User: The target is a glyoxalase from Bacillales, with this sequence: MELKHINLTVDNIGETREFLQTYFDFTLKTEAGKNPEVLLGKDGFILTLMQGKDVSYPKTFHIGFPQKSKEDVDNIHTSLKVAGYKVPDPKVTPHGYTFYIKAPGNFMIEVLAFI

The starting binder is this nanobody: QVQLQESGGGLVQPGGSLRLSCAASGFTFSSYDMYWVRQAPEKGLEWVSTIRYRDGNTYYKDSVKGRFTVSRDNAKNTLYLQMNSLKPEDAAQYYCATVLNINGKPRGYRGQGTQVTVSS

Co-folded model of the target and the binder:
């Protein structure tokens, strides 16, 4: 059994979708402006973005994007920093080389490489 | 090959103005967001401004709002930064930048930059 679908409620579907398309390799399956919008990720993963109001997430809630290397983590980090996102520098942890970013939909994303 | 070439930097007095240009080639300029970033001595790379390609919306670092204006001319593949009311803290090497998706991964590109010096 595989986890292949998550729904995230956001108050800014279009902005969150464009962010995920640009930086996290999603493609929009539905027409833009739908509620929900359906995004396809790698290997057929399905992310739905549903319209909410005043949306927030628990502080430790996040979704993760494992990378094959430290260099891939650094490349994504640089791309986000150039685009003006608040991105802390990656850190070495027991789990690997990791940074977090808050998405426009107010949920956290972890970008990591296992070491 | 992606190429970004900044120009228009120089020496200016506090309160003065400069207009930076960035000539772009090697990608479909009209299909990508464009950014201005800067780097001062002893400081890291700092985001300055964004202009979105889909709607033309502009975004600015708080310390430059009301003084800087980003714009683009898709017909000329050129990005601009109008800098007014320049302050000593604006002195930096200024770069234009973009992010392309290469094999499903974001890749940042920037030019060699143009120097802005503000002296009393």
């Amino acid at each position: 059994m595989e986890l292949k679908h998550i729904n995230l409620t956001v108050d800014n579907i279009g902005e969150t979708r464009e962010f995920l398309q640009t930086y996290f390799d999603f493609t929009l399956k539905t027409e833009a402006g739908k509620n929900p919008e359906v995004l396809l990720g790698k290997d057929g993963f399905i992310l739905t973005l549903m319209q909410g109001k005043d949306v927030s997430y628990p502080k430790t809630f996040h979704i993760g994007f494992p990378q094959k290397s430290k260099e891939d983590v650094d490349n994504i980090h640089t791309s986000l920093k150039v685009a003006g996102y608040k991105v802390p520098d990656p850190k070495v942890t027991p789990h690997g080389y990791t940074f977090y970013i808050k998405a426009p939909g107010n949920f956290m994303i972890e970008v990591l490489a296992f070491i | 090959q992606v190429q970004l070439q900044e120009s228009g930097g120089g020496l200016v007095q506090p309160g003065g103005s400069l207009r930076l240009s960035c000539a772009a080639s090697g990608f479909t300029f009209s299909s990508y967001d464009m950014y201005w970033v800067r780097q001062a001595p002893e400081k890291g790379l700092e985001w300055v401004s964004t202009i979105r390609y889909r709607d033309g919306n502009t975004y600015y670092k708080d310390s430059v709002k009301g003084r800087f204006t980003v714009s683009r001319d898709n017909a000329k593949n050129t990005l601009y930064l109008q800098m007014n009311s320049l302050k000593p803290e604006d002195a930096a090497q200024y770069y234009c930048a973009t992010v392309l998706n290469i094999n499903g991964k974001p890749r940042g590109y920037r030019g060699q930059g143009t120097q802005v010096t503000v002296s009393s």

Which part of the target are we looking at?

Model: A mostly helical surface formed by target E18, Q21, T22 and Y23 and a stretch from D72 to A83, with D25 and G84 in adjoining loops. Numbering is sequential along each chain, not an antibody scheme. All structures and outcomes here are computed, so experiments could show something different.

User: What does G104A do to the nanobody?

Model: G104 is in CDR3, and its contacts are unknown because the starting design has no reliable pose. The mutant ranks worse. Its placement is also uncertain, so contacts offer no explanation. The starting design remains the parent, meaning the best design so far, on which each mutation is made.

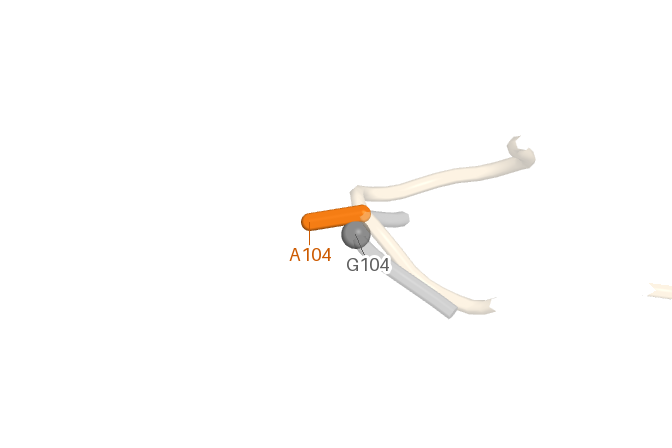
G104A is shown with the old binder laid onto the new pose, the old residue gray and the new orange, and no target residue (blue when present) near enough to draw. In every panel, a dashed line is a polar contact in that particular model; only those that persist from model to model count as bonds in the text.

User: What about R107Y?

Model: R107, also in CDR3, likewise has no contacts to trust. Predicted affinity is far higher with tyrosine, and this mutant becomes the parent. The nanobody now takes a defined pose, with Y107 against target N75. An aromatic ring may suit this helix better than a flexible, charged chain.

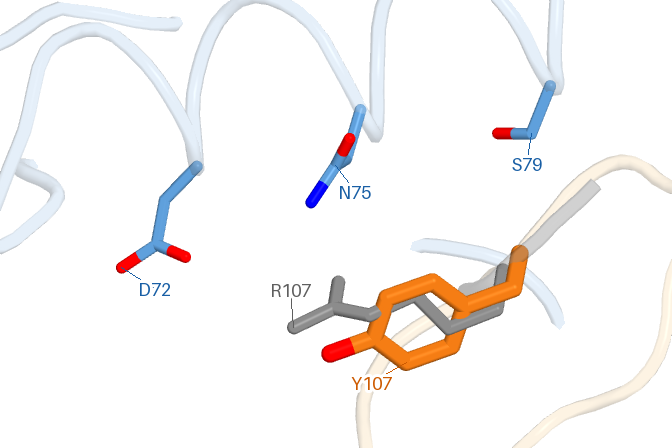
R107Y is shown with target D72, N75 and S79.

User: How does R54Y compare with that parent?

Model: R54, in CDR2, forms a salt bridge with target E18. The mutation is predicted to be deleterious, so arginine stays. Tyrosine still rests against E18 but cannot pair with its charge, and binder R52 loses its own bridge to E18. Losing both ion pairs is the likely cost.

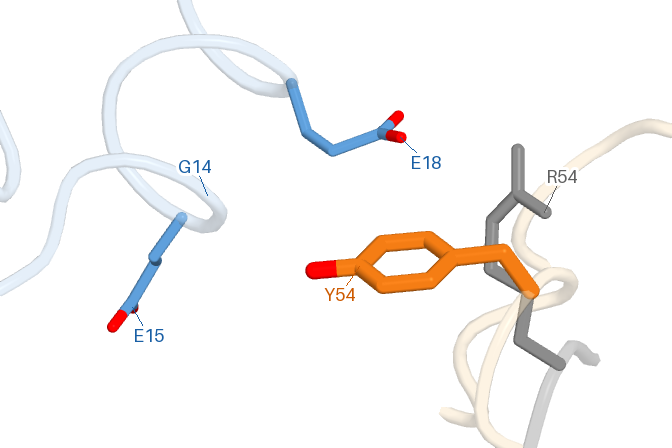
R54Y appears beside target G14, E15 and E18.

User: And V99I?

Model: V99, in CDR3, sits against target S79. Isoleucine is strongly disfavored by the calculation, and the mutant has no dependable pose. It adds only one carbon, which suggests there is little spare room here.

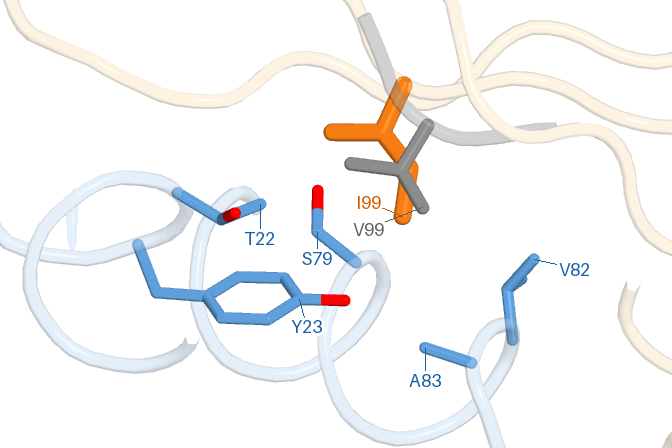
V99I is drawn with target T22, Y23, S79, V82 and A83.

User: What happens with G108Y?

Model: G108, in CDR3, only grazes target S79. The mutant ranks better and is carried forward. Tyrosine lies against target T78 and V82, covering surface that glycine cannot reach. That packing probably outweighs a possible repulsion that appears elsewhere, as binder R54 comes close to target R17.

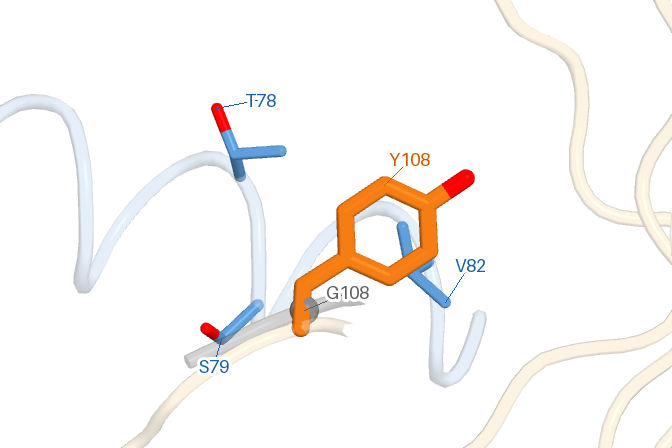
G108Y is shown near target T78, S79 and V82.

User: What if that position changes again, with Y108P?

Model: This removes the ring that contacts target T78 and V82. The mutation is predicted to be beneficial, so the parent now carries Y107 and P108. Proline nestles against target N75, T78 and S79, while binder A97 picks up V82. Binder R54 is no longer close to target R17, though binder N101 loses a hydrogen bond to the backbone of target Q21. A compact ring that stiffens the loop may fit the helix more closely, but these effects cannot be separated.

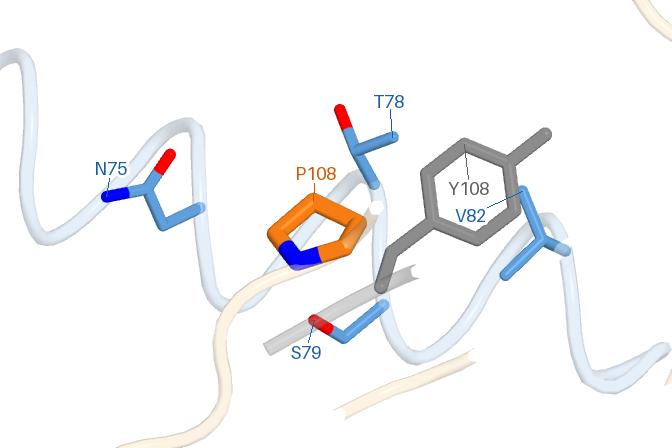
Y108P appears with target N75, T78, S79 and V82.

User: How about T50W?

Model: T50, in CDR2, makes only slight contact with target A83. Predicted affinity is much lower with tryptophan, and threonine is kept. The mutant cannot be placed reliably. Perhaps the indole is too large, since a light contact need not mean there is a cavity to fill.

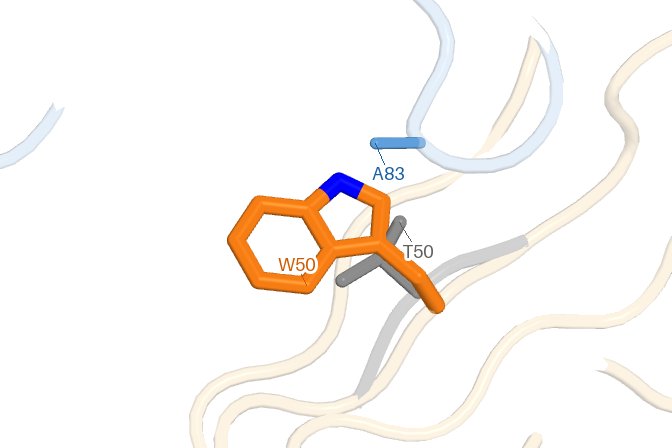
T50W is laid onto the parent's pose, with target A83 drawn.

User: What does P106F do?

Model: P106, in CDR3, packs against target Y23, I76 and S79, touching both segments of the site. The mutant ranks far worse and is dropped. No convincing pose emerges. Phenylalanine is nonpolar too, so the trouble may be its bulk or the loss of proline's backbone constraint.

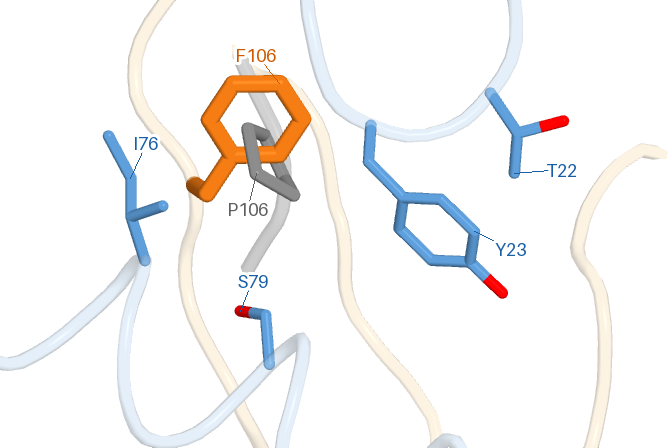
P106F is shown among target T22, Y23, I76 and S79.

User: And V99G?

Model: This takes away the CDR3 side chain resting on target S79. It is predicted to be highly deleterious, and the pose becomes uncertain. Glycine presumably gives up packing and loosens the loop. With isoleucine also disfavored, valine's particular size and shape seem to matter, and it stays.

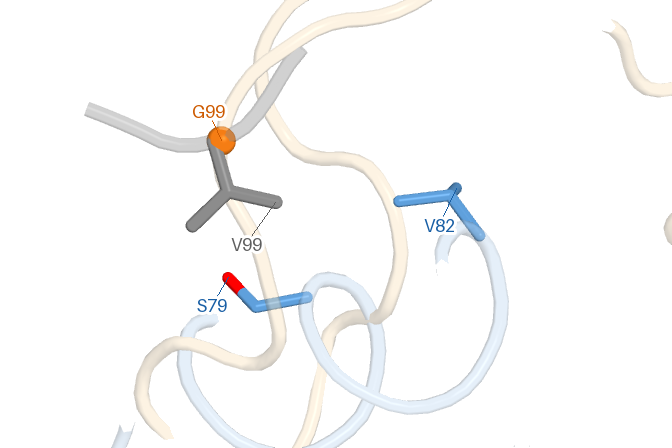
V99G is overlaid on the parent's pose beside target S79 and V82.

User: How does P108D fare?

Model: P108 lies along target N75, T78 and S79. Aspartate is heavily disfavored by the calculation, leaving the parent unchanged. There is no trustworthy pose to inspect, but a carboxylate may be costly to bury against these uncharged residues, and proline's rigidity is gone.

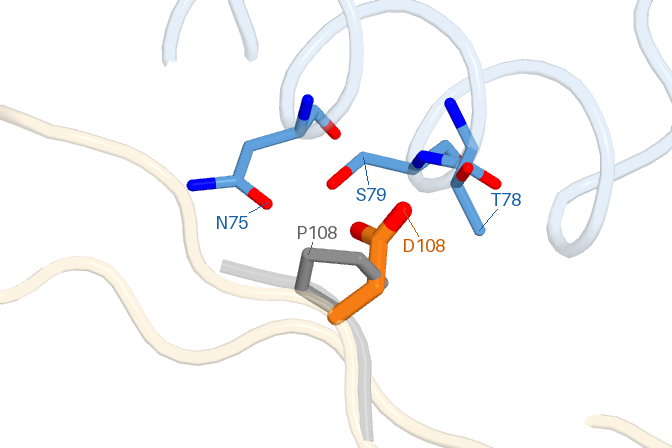
P108D is placed on the parent's pose with target N75, T78 and S79.

User: What about the opposite charge, P108R?

Model: It replaces the same proline on target N75, T78 and S79. Predicted affinity is again far lower, and the binding position is unresolved. Since neither charge is tolerated, this spot probably prefers an uncharged side chain that packs well.

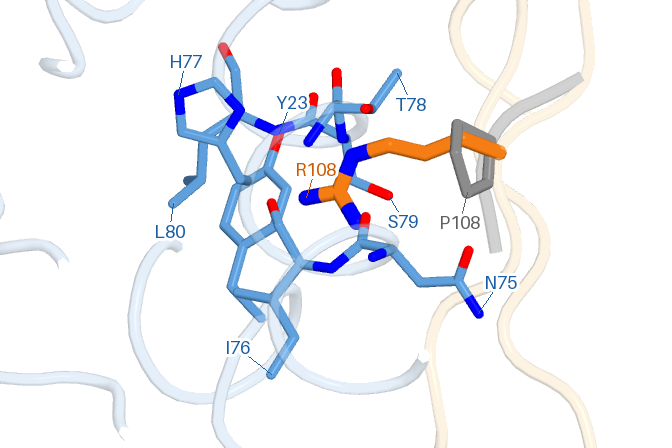
P108R is drawn with target Y23 and the stretch from N75 to L80.

User: What does G104D change?

Model: In the current parent, G104 just brushes target D25. The mutant ranks far worse, so glycine remains. The pose shifts, and D104 finds no consistent partner on the target. Repulsion between the two aspartates is a plausible cause.

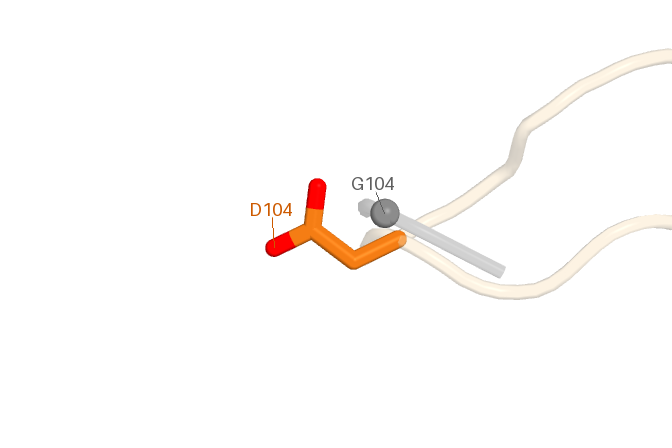
G104D is shown with the old binder laid onto the new pose and no target residue close enough to draw.

User: And P106Q?

Model: The parent's proline contacts target Y23, I76 and S79. Glutamine is predicted to be strongly deleterious and is not kept. It retains Y23 and I76 and hydrogen-bonds to the backbone of target T22, while binder Y35 gains a hydrogen bond to Y23. However, its packing on S79 is lost, as is that of binder A97 on target V82. The added hydrogen bonds apparently cannot make up for proline's fit, perhaps because polar groups must give up water to form them.

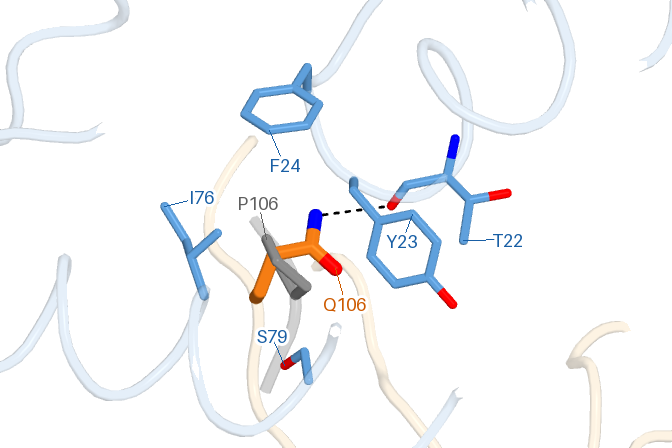
P106Q appears with target T22, Y23, F24, I76 and S79.

User: What happens with G104N?

Model: G104 has only that faint contact with target D25. The mutation is predicted to be about neutral, and the parent stands. Asparagine leans on D25 with no evident gain. It resembles aspartate in size but is uncharged, which supports charge as the problem in G104D. That does not explain alanine's result in the starting design.

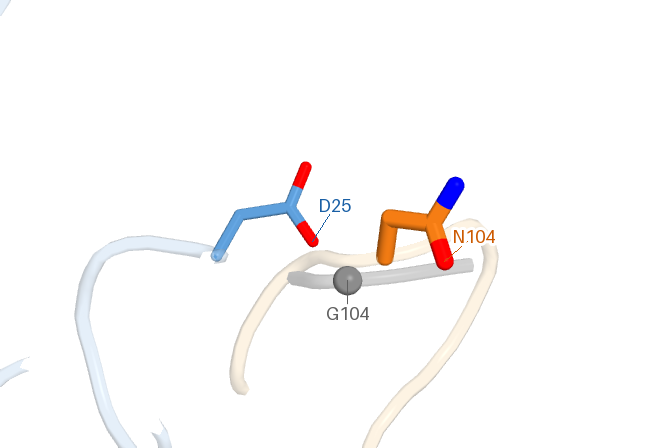
G104N is shown next to target D25.

User: How about P106H?

Model: Histidine replaces the ring tucked against target Y23, I76 and S79. The mutant ranks far worse and lacks a credible pose, so proline stays. Aromatic and polar replacements all fare badly here, suggesting a need for proline's compact shape, its restricted backbone, or both.

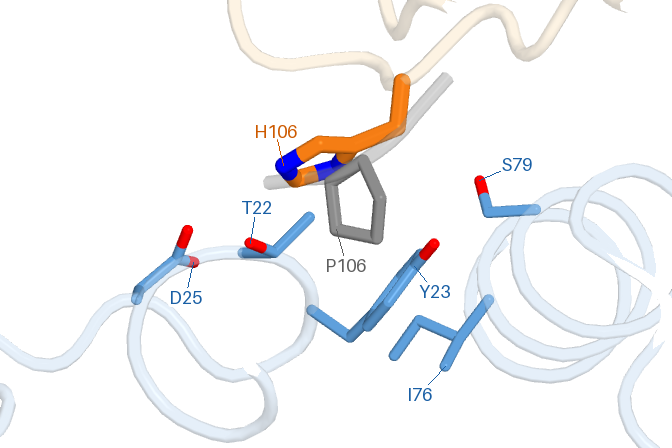
P106H is drawn with target T22, Y23, D25, I76 and S79.

User: And P108L?

Model: P108 packs along target N75, T78 and S79. Predicted affinity is lower with leucine, though the drop is smaller than with either charged residue, and proline is retained. Leucine reaches target V82 instead, while binder Y35 and A97 both lose their packing there. Binder N101 regains its hydrogen bond to the backbone of target Q21. Leucine seems to displace useful contacts in making its own.

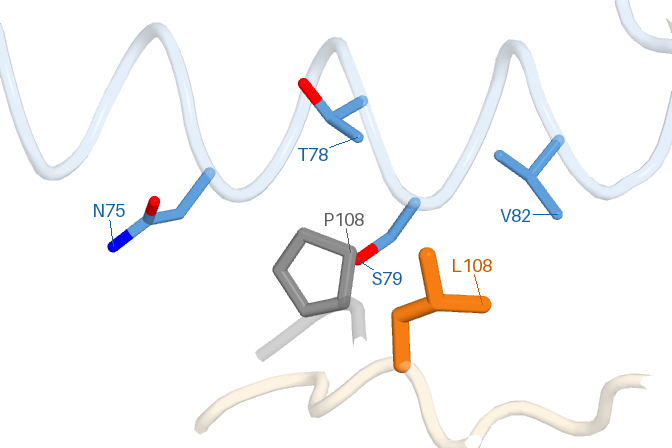
P108L appears beside target N75, T78, S79 and V82.

User: Where does that leave the design?

Model: The best design overall carries R107Y and G108P, the latter reached by way of tyrosine. It ranks far better than the start and has a confidently predicted interface. Its sequence is: QVQLQESGGGLVQPGGSLRLSCAASGFTFSSYDMYWVRQAPEKGLEWVSTIRYRDGNTYYKDSVKGRFTVSRDNAKNTLYLQMNSLKPEDAAQYYCATVLNINGKPYPYRGQGTQVTVSS

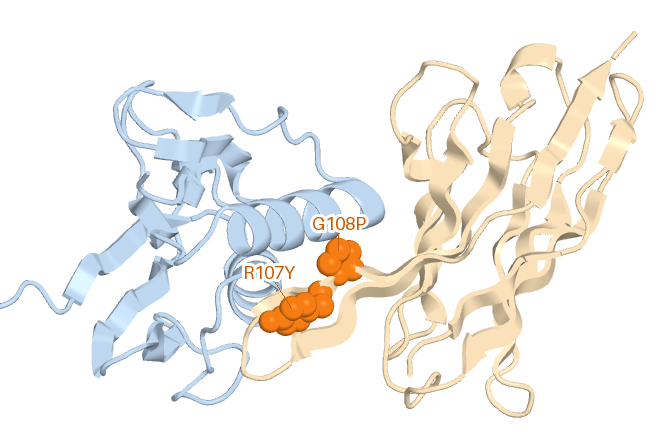
The whole final complex is shown with the target pale blue, the binder pale orange, and the side chains from R107Y and G108P as orange spheres.

User: What does this target want from a binder?

Model: The predictions favor compact, nonpolar CDR3 side chains against the target's helices: P106 on Y23, I76 and S79, P108 on N75, T78 and S79, and V99 on S79. Beside them, binder Y35, A97 and framework V37 gather on target V82. Y35 also meets target A83, and framework W47 covers A83 and G84. Tyrosine is strongly favored over arginine at binder position 107, although it is not among the final design's main contacts, so its benefit may be partly indirect.

Around that packing, the predictions favor complementary polar groups. Binder R52 pairs with target E18, binder K105 pairs with target D72, and binder N101 hydrogen-bonds to the backbone of target T22. These three, like the residues around target V82 and A83 just named, are never mutated, so their importance is inferred from the modelled structure. At binder position 54, arginine is preferred to tyrosine, and position 104 accepts glycine or asparagine.

The calculations argue against replacing P106, enlarging or removing the V99 side chain, putting leucine or a charge at 108, adding tryptophan's bulk at 50, or placing an acid at 104 near target D25. On this surface, they favor close fit and a constrained loop over extra bulk or added hydrogen bonds.